Tuning a minibinder against a GGDEF domain

The starting design is a 78-residue minibinder that lays three strands against a GGDEF domain-containing protein from Pediococcus inopinatus.

Target: MIRYFKKILQRHLSIFKDSDQPFTMIAFDIDHFKRVNDQHGHLAGNAVLKAVSKITADKVKTVPQAEAYRVGGEEFNILLPDVTLAEAATFSYQLQSEIRKTAFKINDNENLHITISVGVSALQKSDITQNLLYERTDQMLYHSKGKGRDSVSVSDPETITDPRTPNTAIKHD

Starting binder: MSSYYNVKAEDREFNGKTFFIMIFTRYLESDPSRPVGDEQFVSEGLLSSGRLARPKNFSSFPPDVQAFILREARRIAR

This is the structural model for those sequences.
């Protein structure tokens, strides 16, 4: 995890430094995946991984030049060239929603419902190495898990930029 | 002090159109148990053709759509 992936991120950092093209990264984990294996066996766990991989690949195809990677048993990374942080947050929620709504068949008589926890970050001009993006994204994933899982967390950019949407405040209570 | 956003979002229908309403709630990394400041939202129209929809300017929506979005955003934020 890896020299090839690290080189891809290094290349995108170089492109980002030379241009204004946004670049975002998503990391997500399948919530309670050990529980799936423990309760239903490793064949069920593999069926869930396969189905999550298919859903992820299908959504990634809708974004030009996007790529998805499985990194470790239940963790996935998605690289989104030319996608803003706000757009990547939208992508992440749609992916999370589709996975949440899916009945994952594990055998003839059983379906599982699963969720994912998601971390999202974008390259910043202040990034001196590609590791900063990776670490920031992983930290956001950590915050999603700490929030109770089934959650999306997005790094605070220097601003959350939506030049066409006013930031309309909504007060709790 | 470093901060991040937790995101909530839902699809809501109004007058035959689907709106994708997103709520960003800000937290400090040092104290993630408690939100800080006002929440913000981004509303989008129906996503079509598989590409990510561009956010629309909230003030460009008709007044009845604006009222609908704010009402639903408050429900999502609760």
């Amino acid at each position: 995890m890896i020299r090839y992936f690290k080189k891809i991120l290094q290349r995108h950092l170089s492109i980002f430094k030379d241009s204004d093209q946004p670049f975002t990264m998503i990391a997500f984990d399948i919530d309670h995946f050990k529980r799936v294996n423990d309760q239903h066996g490793h064949l069920a766990g593999n069926a869930v991984l396969k189905a999550v991989s298919k859903i992820t690949a299908d959504k990634v195809k809708t974004v030009p030049q996007a790529e998805a990677y499985r990194v470790g048993g239940e963790e996935f990374n998605i690289l989104l060239p030319d996608v803003t942080l706000a757009e990547a947050a939208t992508f992440s929620y749609q992916l999370q929603s589709e996975i949440r709504k899916t009945a994952f068949k594990i055998n003839d008589n059983e379906n599982l419902h699963i969720t994912i926890s998601v971390g999202v970050s974008a390259l910043q001009k202040s990034d001196i190495t590609q590791n900063l993006l990776y670490e920031r994204t992983d930290q956001m994933l950590y915050h999603s898990k700490g929030k109770g899982r089934d959650s999306v967390s997005v790094s605070d950019p220097e601003t959350i930029t939506d030049p066409r949407t006013p930031n309309t405040a909504i007060k709790h209570d | 002090m470093s901060s991040y956003y937790n995101v909530k979002a839902e699809d809501r229908e109004f007058n035959g159109k689907t709106f994708f309403i997103m709520i960003f709630t800000r937290y400090l990394e040092s104290d993630p148990s408690r939100p800080v400041g006002d929440e913000q939202f981004v509303s989008e129209g129906l996503l079509s053709s598989g590409r990510l929809a561009r956010p629309k300017n909230f003030s460009s929506f008709p007044p009845d759509v604006q009222a609908f979005i704010l009402r639903e955003a408050r429900r999502i934020a609760r």

The binder's first strand pairs with the target backbone at V152, V154 and D156. Its second rests on the target helix bearing A89 and T90, and its third follows the target's C-terminal tail. All structures and outcomes here are computed rather than measured, with each mutant judged from its predicted interface. Mutations are always in the binder and are made on the baseline, the best design so far.

The first mutant combines E39L and L47F. E39 hydrogen-bonds to target H172 and the I170 backbone, while L47 grazes target Q94. Predicted binding is about the same, so the baseline stays. L39 packs against target I160 and F47 against Y93 and Q94, perhaps offsetting the lost hydrogen bonds.

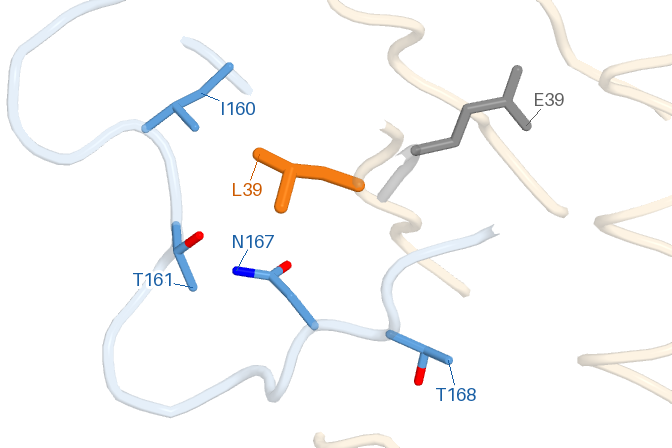
E39L near target I160, T161, N167 and T168, with the old binder overlaid on the new pose (old side chain gray, new orange, target blue). In every panel, a dashed line is a polar contact in that particular model; some don't hold up in repeat predictions, and the text doesn't count them.

Next come Y4R and R74F. Y4 lies against target M140, H143 and S153, and R74 only brushes target I170. The pair is predicted to weaken binding greatly. No reliable pose emerges, though a charged arginine plausibly suits that partly nonpolar patch less than a ring does.

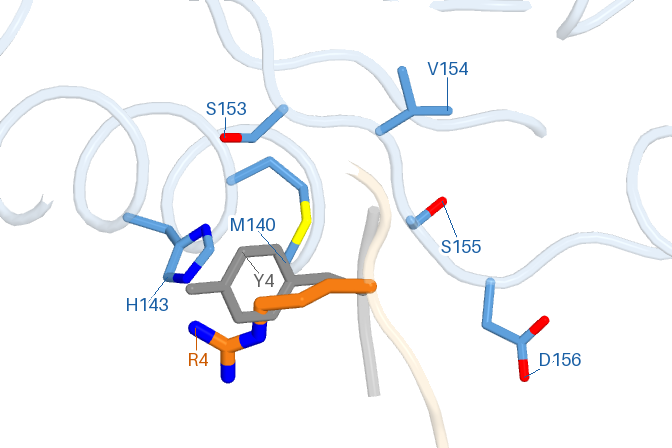
Y4R with target M140, H143 and S153 through D156.

M22E and E29K alter a methionine resting on target A89 and T90 and a glutamate beside target H143. Expected affinity falls sharply. Again the binder cannot be placed with confidence. Burying a charge against the helix could be responsible, as could the charge reversal.

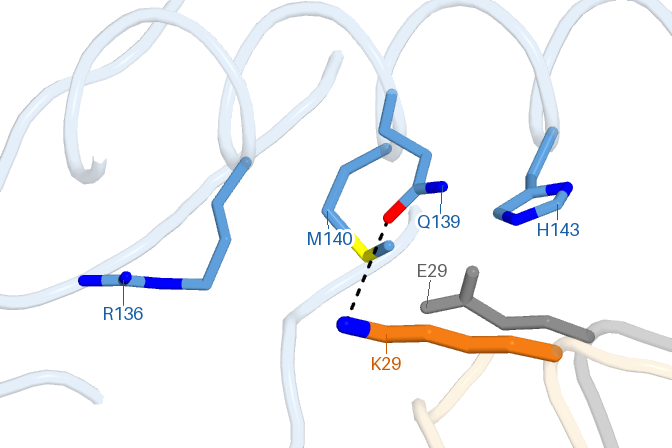
E29K with target R136, Q139, M140 and H143.

L52V and N57Y change loop residues: L52 touches target V83, E87 and F91, and N57 touches target P166. This mutant is expected neither to help nor to hurt, and is set aside. V52 retains target E87 and F91 while Y57 finds P163, suggesting some tolerance in these loop contacts.

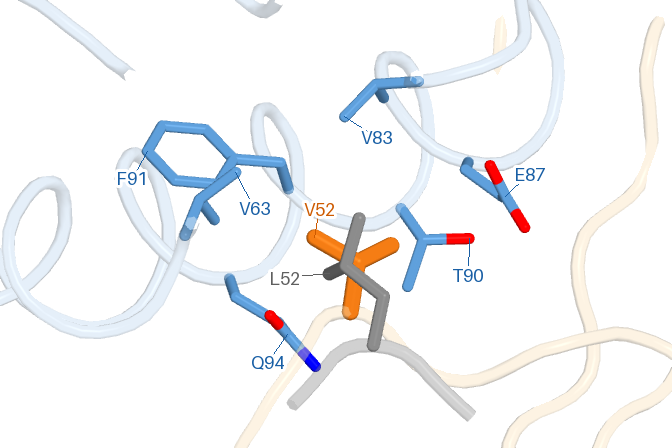
L52V with target V63, V83, E87, T90, F91 and Q94.

N6D comes with E29D. N6 hydrogen-bonds to target S151 and the V152 backbone, and E29 leans on target H143. Together they are predicted to weaken binding. D6 forms a salt bridge with target K147 and D29 bonds to H143, but the pose shifts and binder Y27 loses K147. The new charge pair may not repay what it displaces.

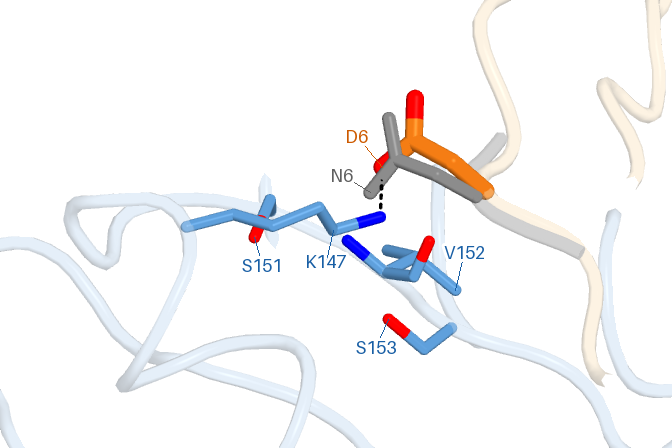
N6D with target K147, S151, V152 and S153.

N6H, alone, replaces the same hydrogen-bonding asparagine with histidine. It is predicted to strengthen binding greatly and joins the baseline. H6 keeps the bond to target S151 and packs against S151 and K147, while binder E29 gains a bond to target H143. The ring likely adds packing surface without giving up polarity.

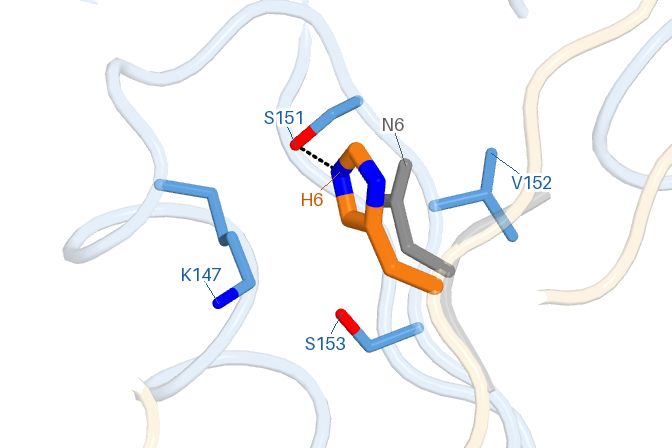
N6H with target K147, S151, V152 and S153.

Now consider F24M with Q40L. In this baseline F24 sits on target A89, while Q40 pairs its backbone with target I170 and hydrogen-bonds to H172. A large reduction in affinity is expected. M24 contacts target V154 instead, and L40 scarcely reaches T168. Either the missing ring or the loosened tail could account for it.

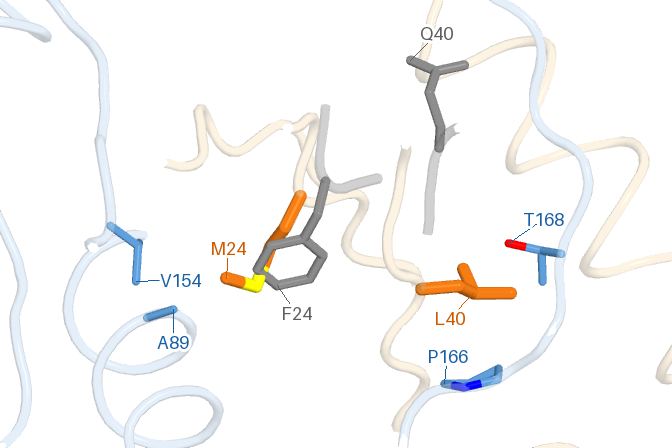
Q40L and F24M near target A89, V154, P166 and T168, with the old binder overlaid on the new pose.

Q40V changes only that glutamine, the partner of target I170 and H172. It is expected to hurt badly. V40 still packs against I170, but both hydrogen bonds disappear, and the likely problem is that valine forms none in their place.

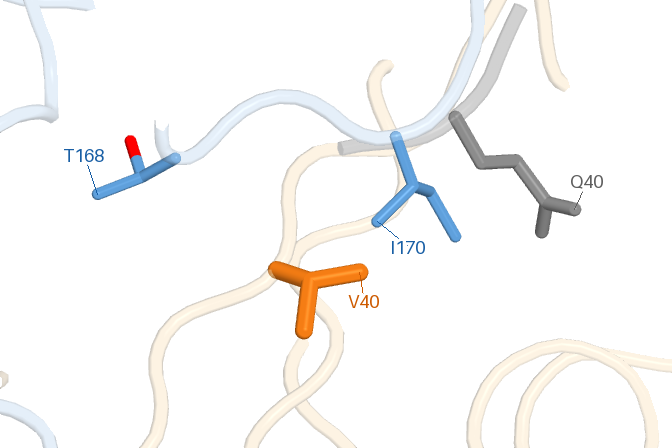
Q40V near target T168 and I170, with the old binder overlaid on the new pose.

A9G with Q40L removes a methyl group lying on target Y93, along with the same tail-binding glutamine. Predicted binding is much weaker. G9 makes only a backbone hydrogen bond to Y93, and binder D11 loses its bonds to that tyrosine. L40 pairs its backbone with target T168 and packs against T168 and I170, so the trouble may lie around Y93.

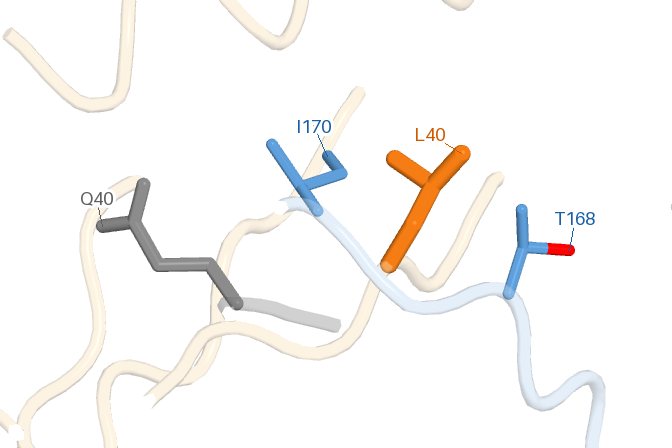
Q40L near target T168 and I170, with the old binder overlaid on the new pose.

Another mutant pairs A9G with I23V. A9 touches target Y93, whereas I23 has no consistent target contact. The combination is expected to reduce affinity steeply. G9 again bonds to Y93 through its backbone, the pose shifts, and binder D11 leaves Y93. Glycine may make the strand too flexible, although it is never tested alone.

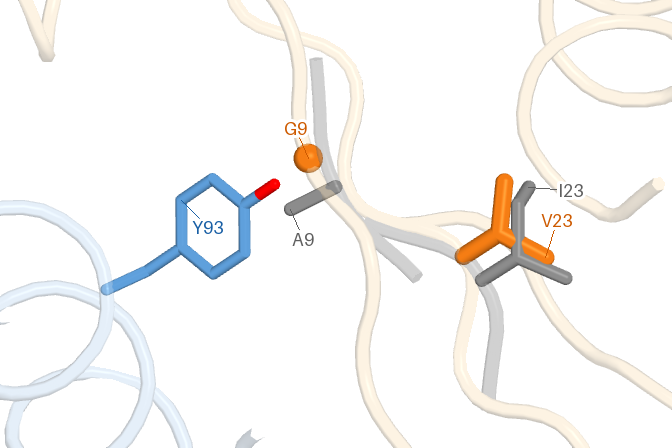
A9G and I23V with target Y93.

F20L and R51L replace a ring on target T90 and an arginine that skims target T62. They are expected to hurt. L20 reaches target T90 and Y93, L51 finds no lasting partner, and binder D38 loses its backbone bond to target H172. Leucine may cover the helix less well than phenylalanine, but the two mutations cannot be separated.

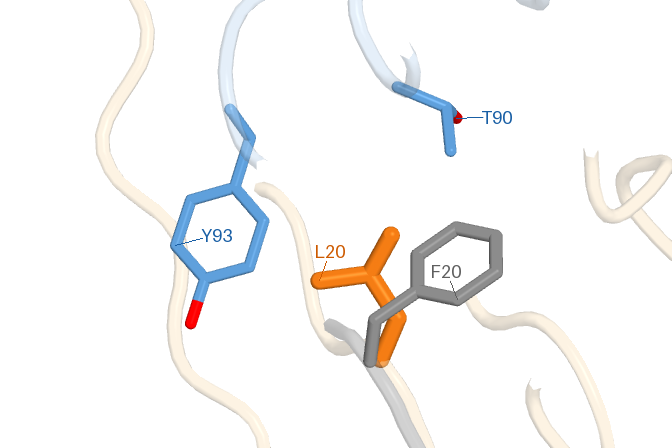
F20L with target T90 and Y93.

S3H is tried with E29D. S3 bonds to target D156 through both backbone and side chain, and E29 bonds to and packs against target H143. The prediction is much weaker binding. H3 hardly meets target S155 and D156, while D29 keeps its bond but loses the packing. Histidine may be too bulky here, or aspartate too short.

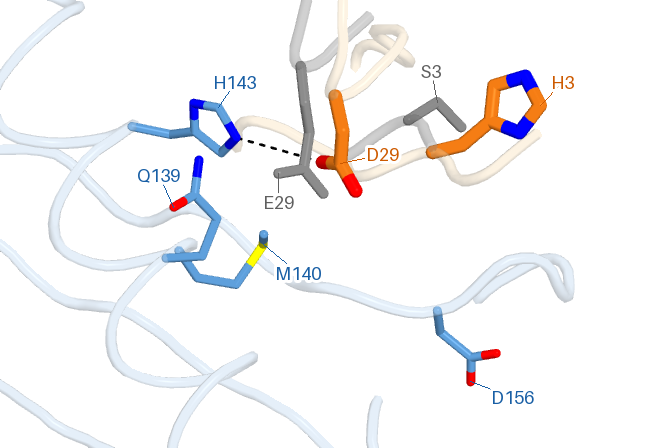
E29D and S3H with target Q139, M140, H143 and D156.

Q40L is next paired with A53L. Q40 holds target I170 and H172, and A53 lightly touches target T90 and Q94. The pair is expected to enhance affinity, and both mutations enter the baseline. L40 bonds to the target T168 backbone and packs against T168 and I170, while binder Y5 gains contacts with target D156 and I160. L53 remains peripheral, so its contacts do not explain its role. Leucine's nonpolar surface may suit the tail, but its earlier outcomes show that the accompanying mutation matters.

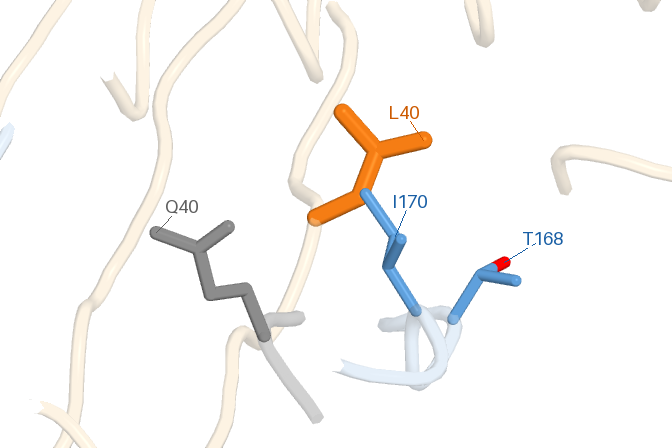
Q40L beside target T168 and I170, with the old binder overlaid on the new pose.

N57P and F58L alter neighbors, one grazing target P166 and the other resting on target T168. They are predicted to strengthen binding, and both are carried forward. P57 now packs against P166, and L58 keeps T168. Proline may stiffen the loop in a useful shape, though either mutation could supply the gain.

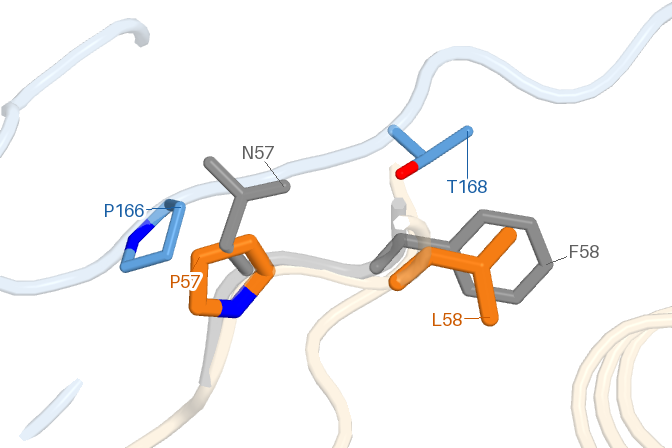
F58L and N57P with target P166 and T168.

F24I replaces a ring that now spans target A89, V154 and I160. Expected affinity drops substantially. I24 retains only I160, and binder M22 loses target A86. A shorter, branched side chain apparently cannot bridge the target's helix, strand and tail.

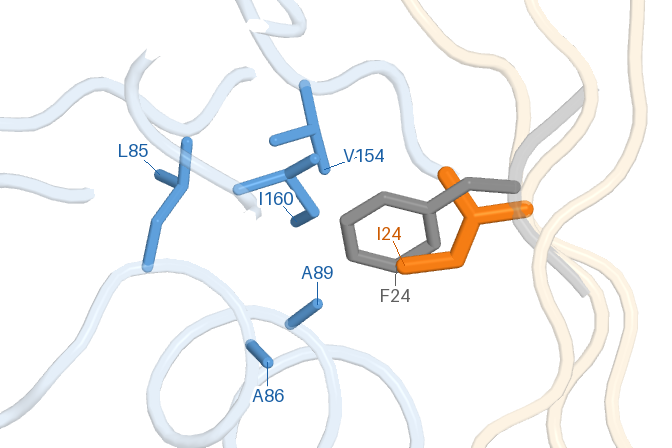
F24I with target L85, A86, A89, V154 and I160.

Y27H accompanies L53G. Y27 hydrogen-bonds to and lies along target K147, while L53 brushes target T90 and Q94. This mutant is predicted to weaken binding. H27 scarcely reaches K147, G53 only skims target E87 and T90, and binder V7 and L47 lose target Y93. A shorter ring and a looser loop are both plausible causes.

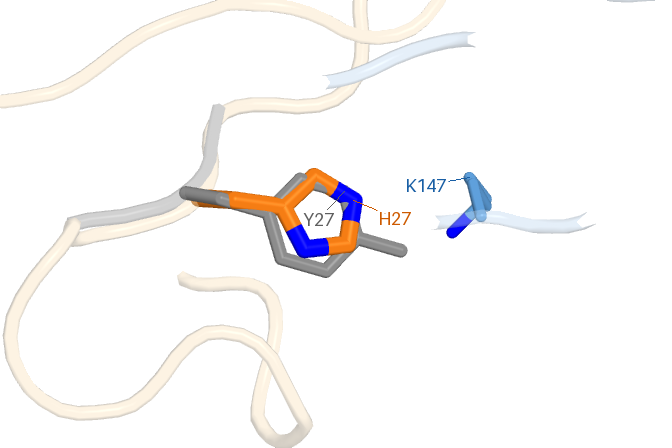
Y27H with target K147.

The best design carries N6H, Q40L, A53L, N57P and F58L. Its interface is modelled with confidence, and it is predicted to bind much more strongly than the starting design.

Final binder: MSSYYHVKAEDREFNGKTFFIMIFTRYLESDPSRPVGDELFVSEGLLSSGRLLRPKPLSSFPPDVQAFILREARRIAR

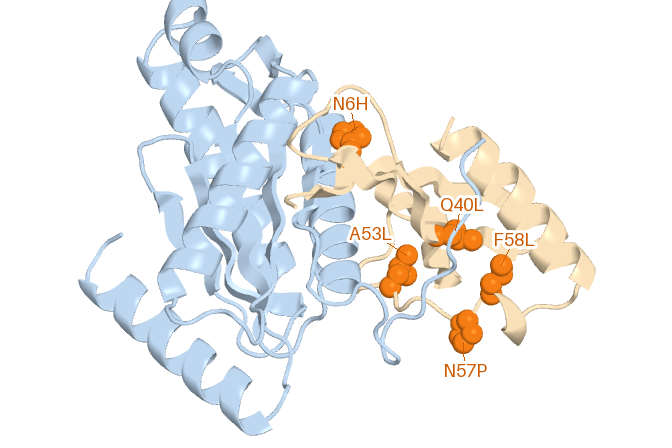
The final complex, with the target pale blue, the binder pale orange and side chains that differ from the start as orange spheres.

Against this target, the predictions favor a first strand paired with target V152 and V154, with a small hydrogen-bonding residue at binder position 3, tyrosine at 4, histidine at 6 beside target K147, and alanine at 9 against target Y93. They favor nonpolar cover for the target helix from binder F20 and M22, a bridging phenylalanine at 24, and the long polar reach of Y27 and E29 toward target K147 and H143. Along the target's tail they favor backbone pairing and nonpolar packing, from binder L40 (in the company of L53) and from P57 with L58.

Single mutations give the clearest support for choosing histidine at 6 and avoiding isoleucine at 24 and valine at 40. Less certainly, since the evidence comes from paired mutations, the predictions disfavor charges at binder positions 4, 6 and 22, glycine at 9, bulk at 3, and shorter side chains at 20, 27 and 29.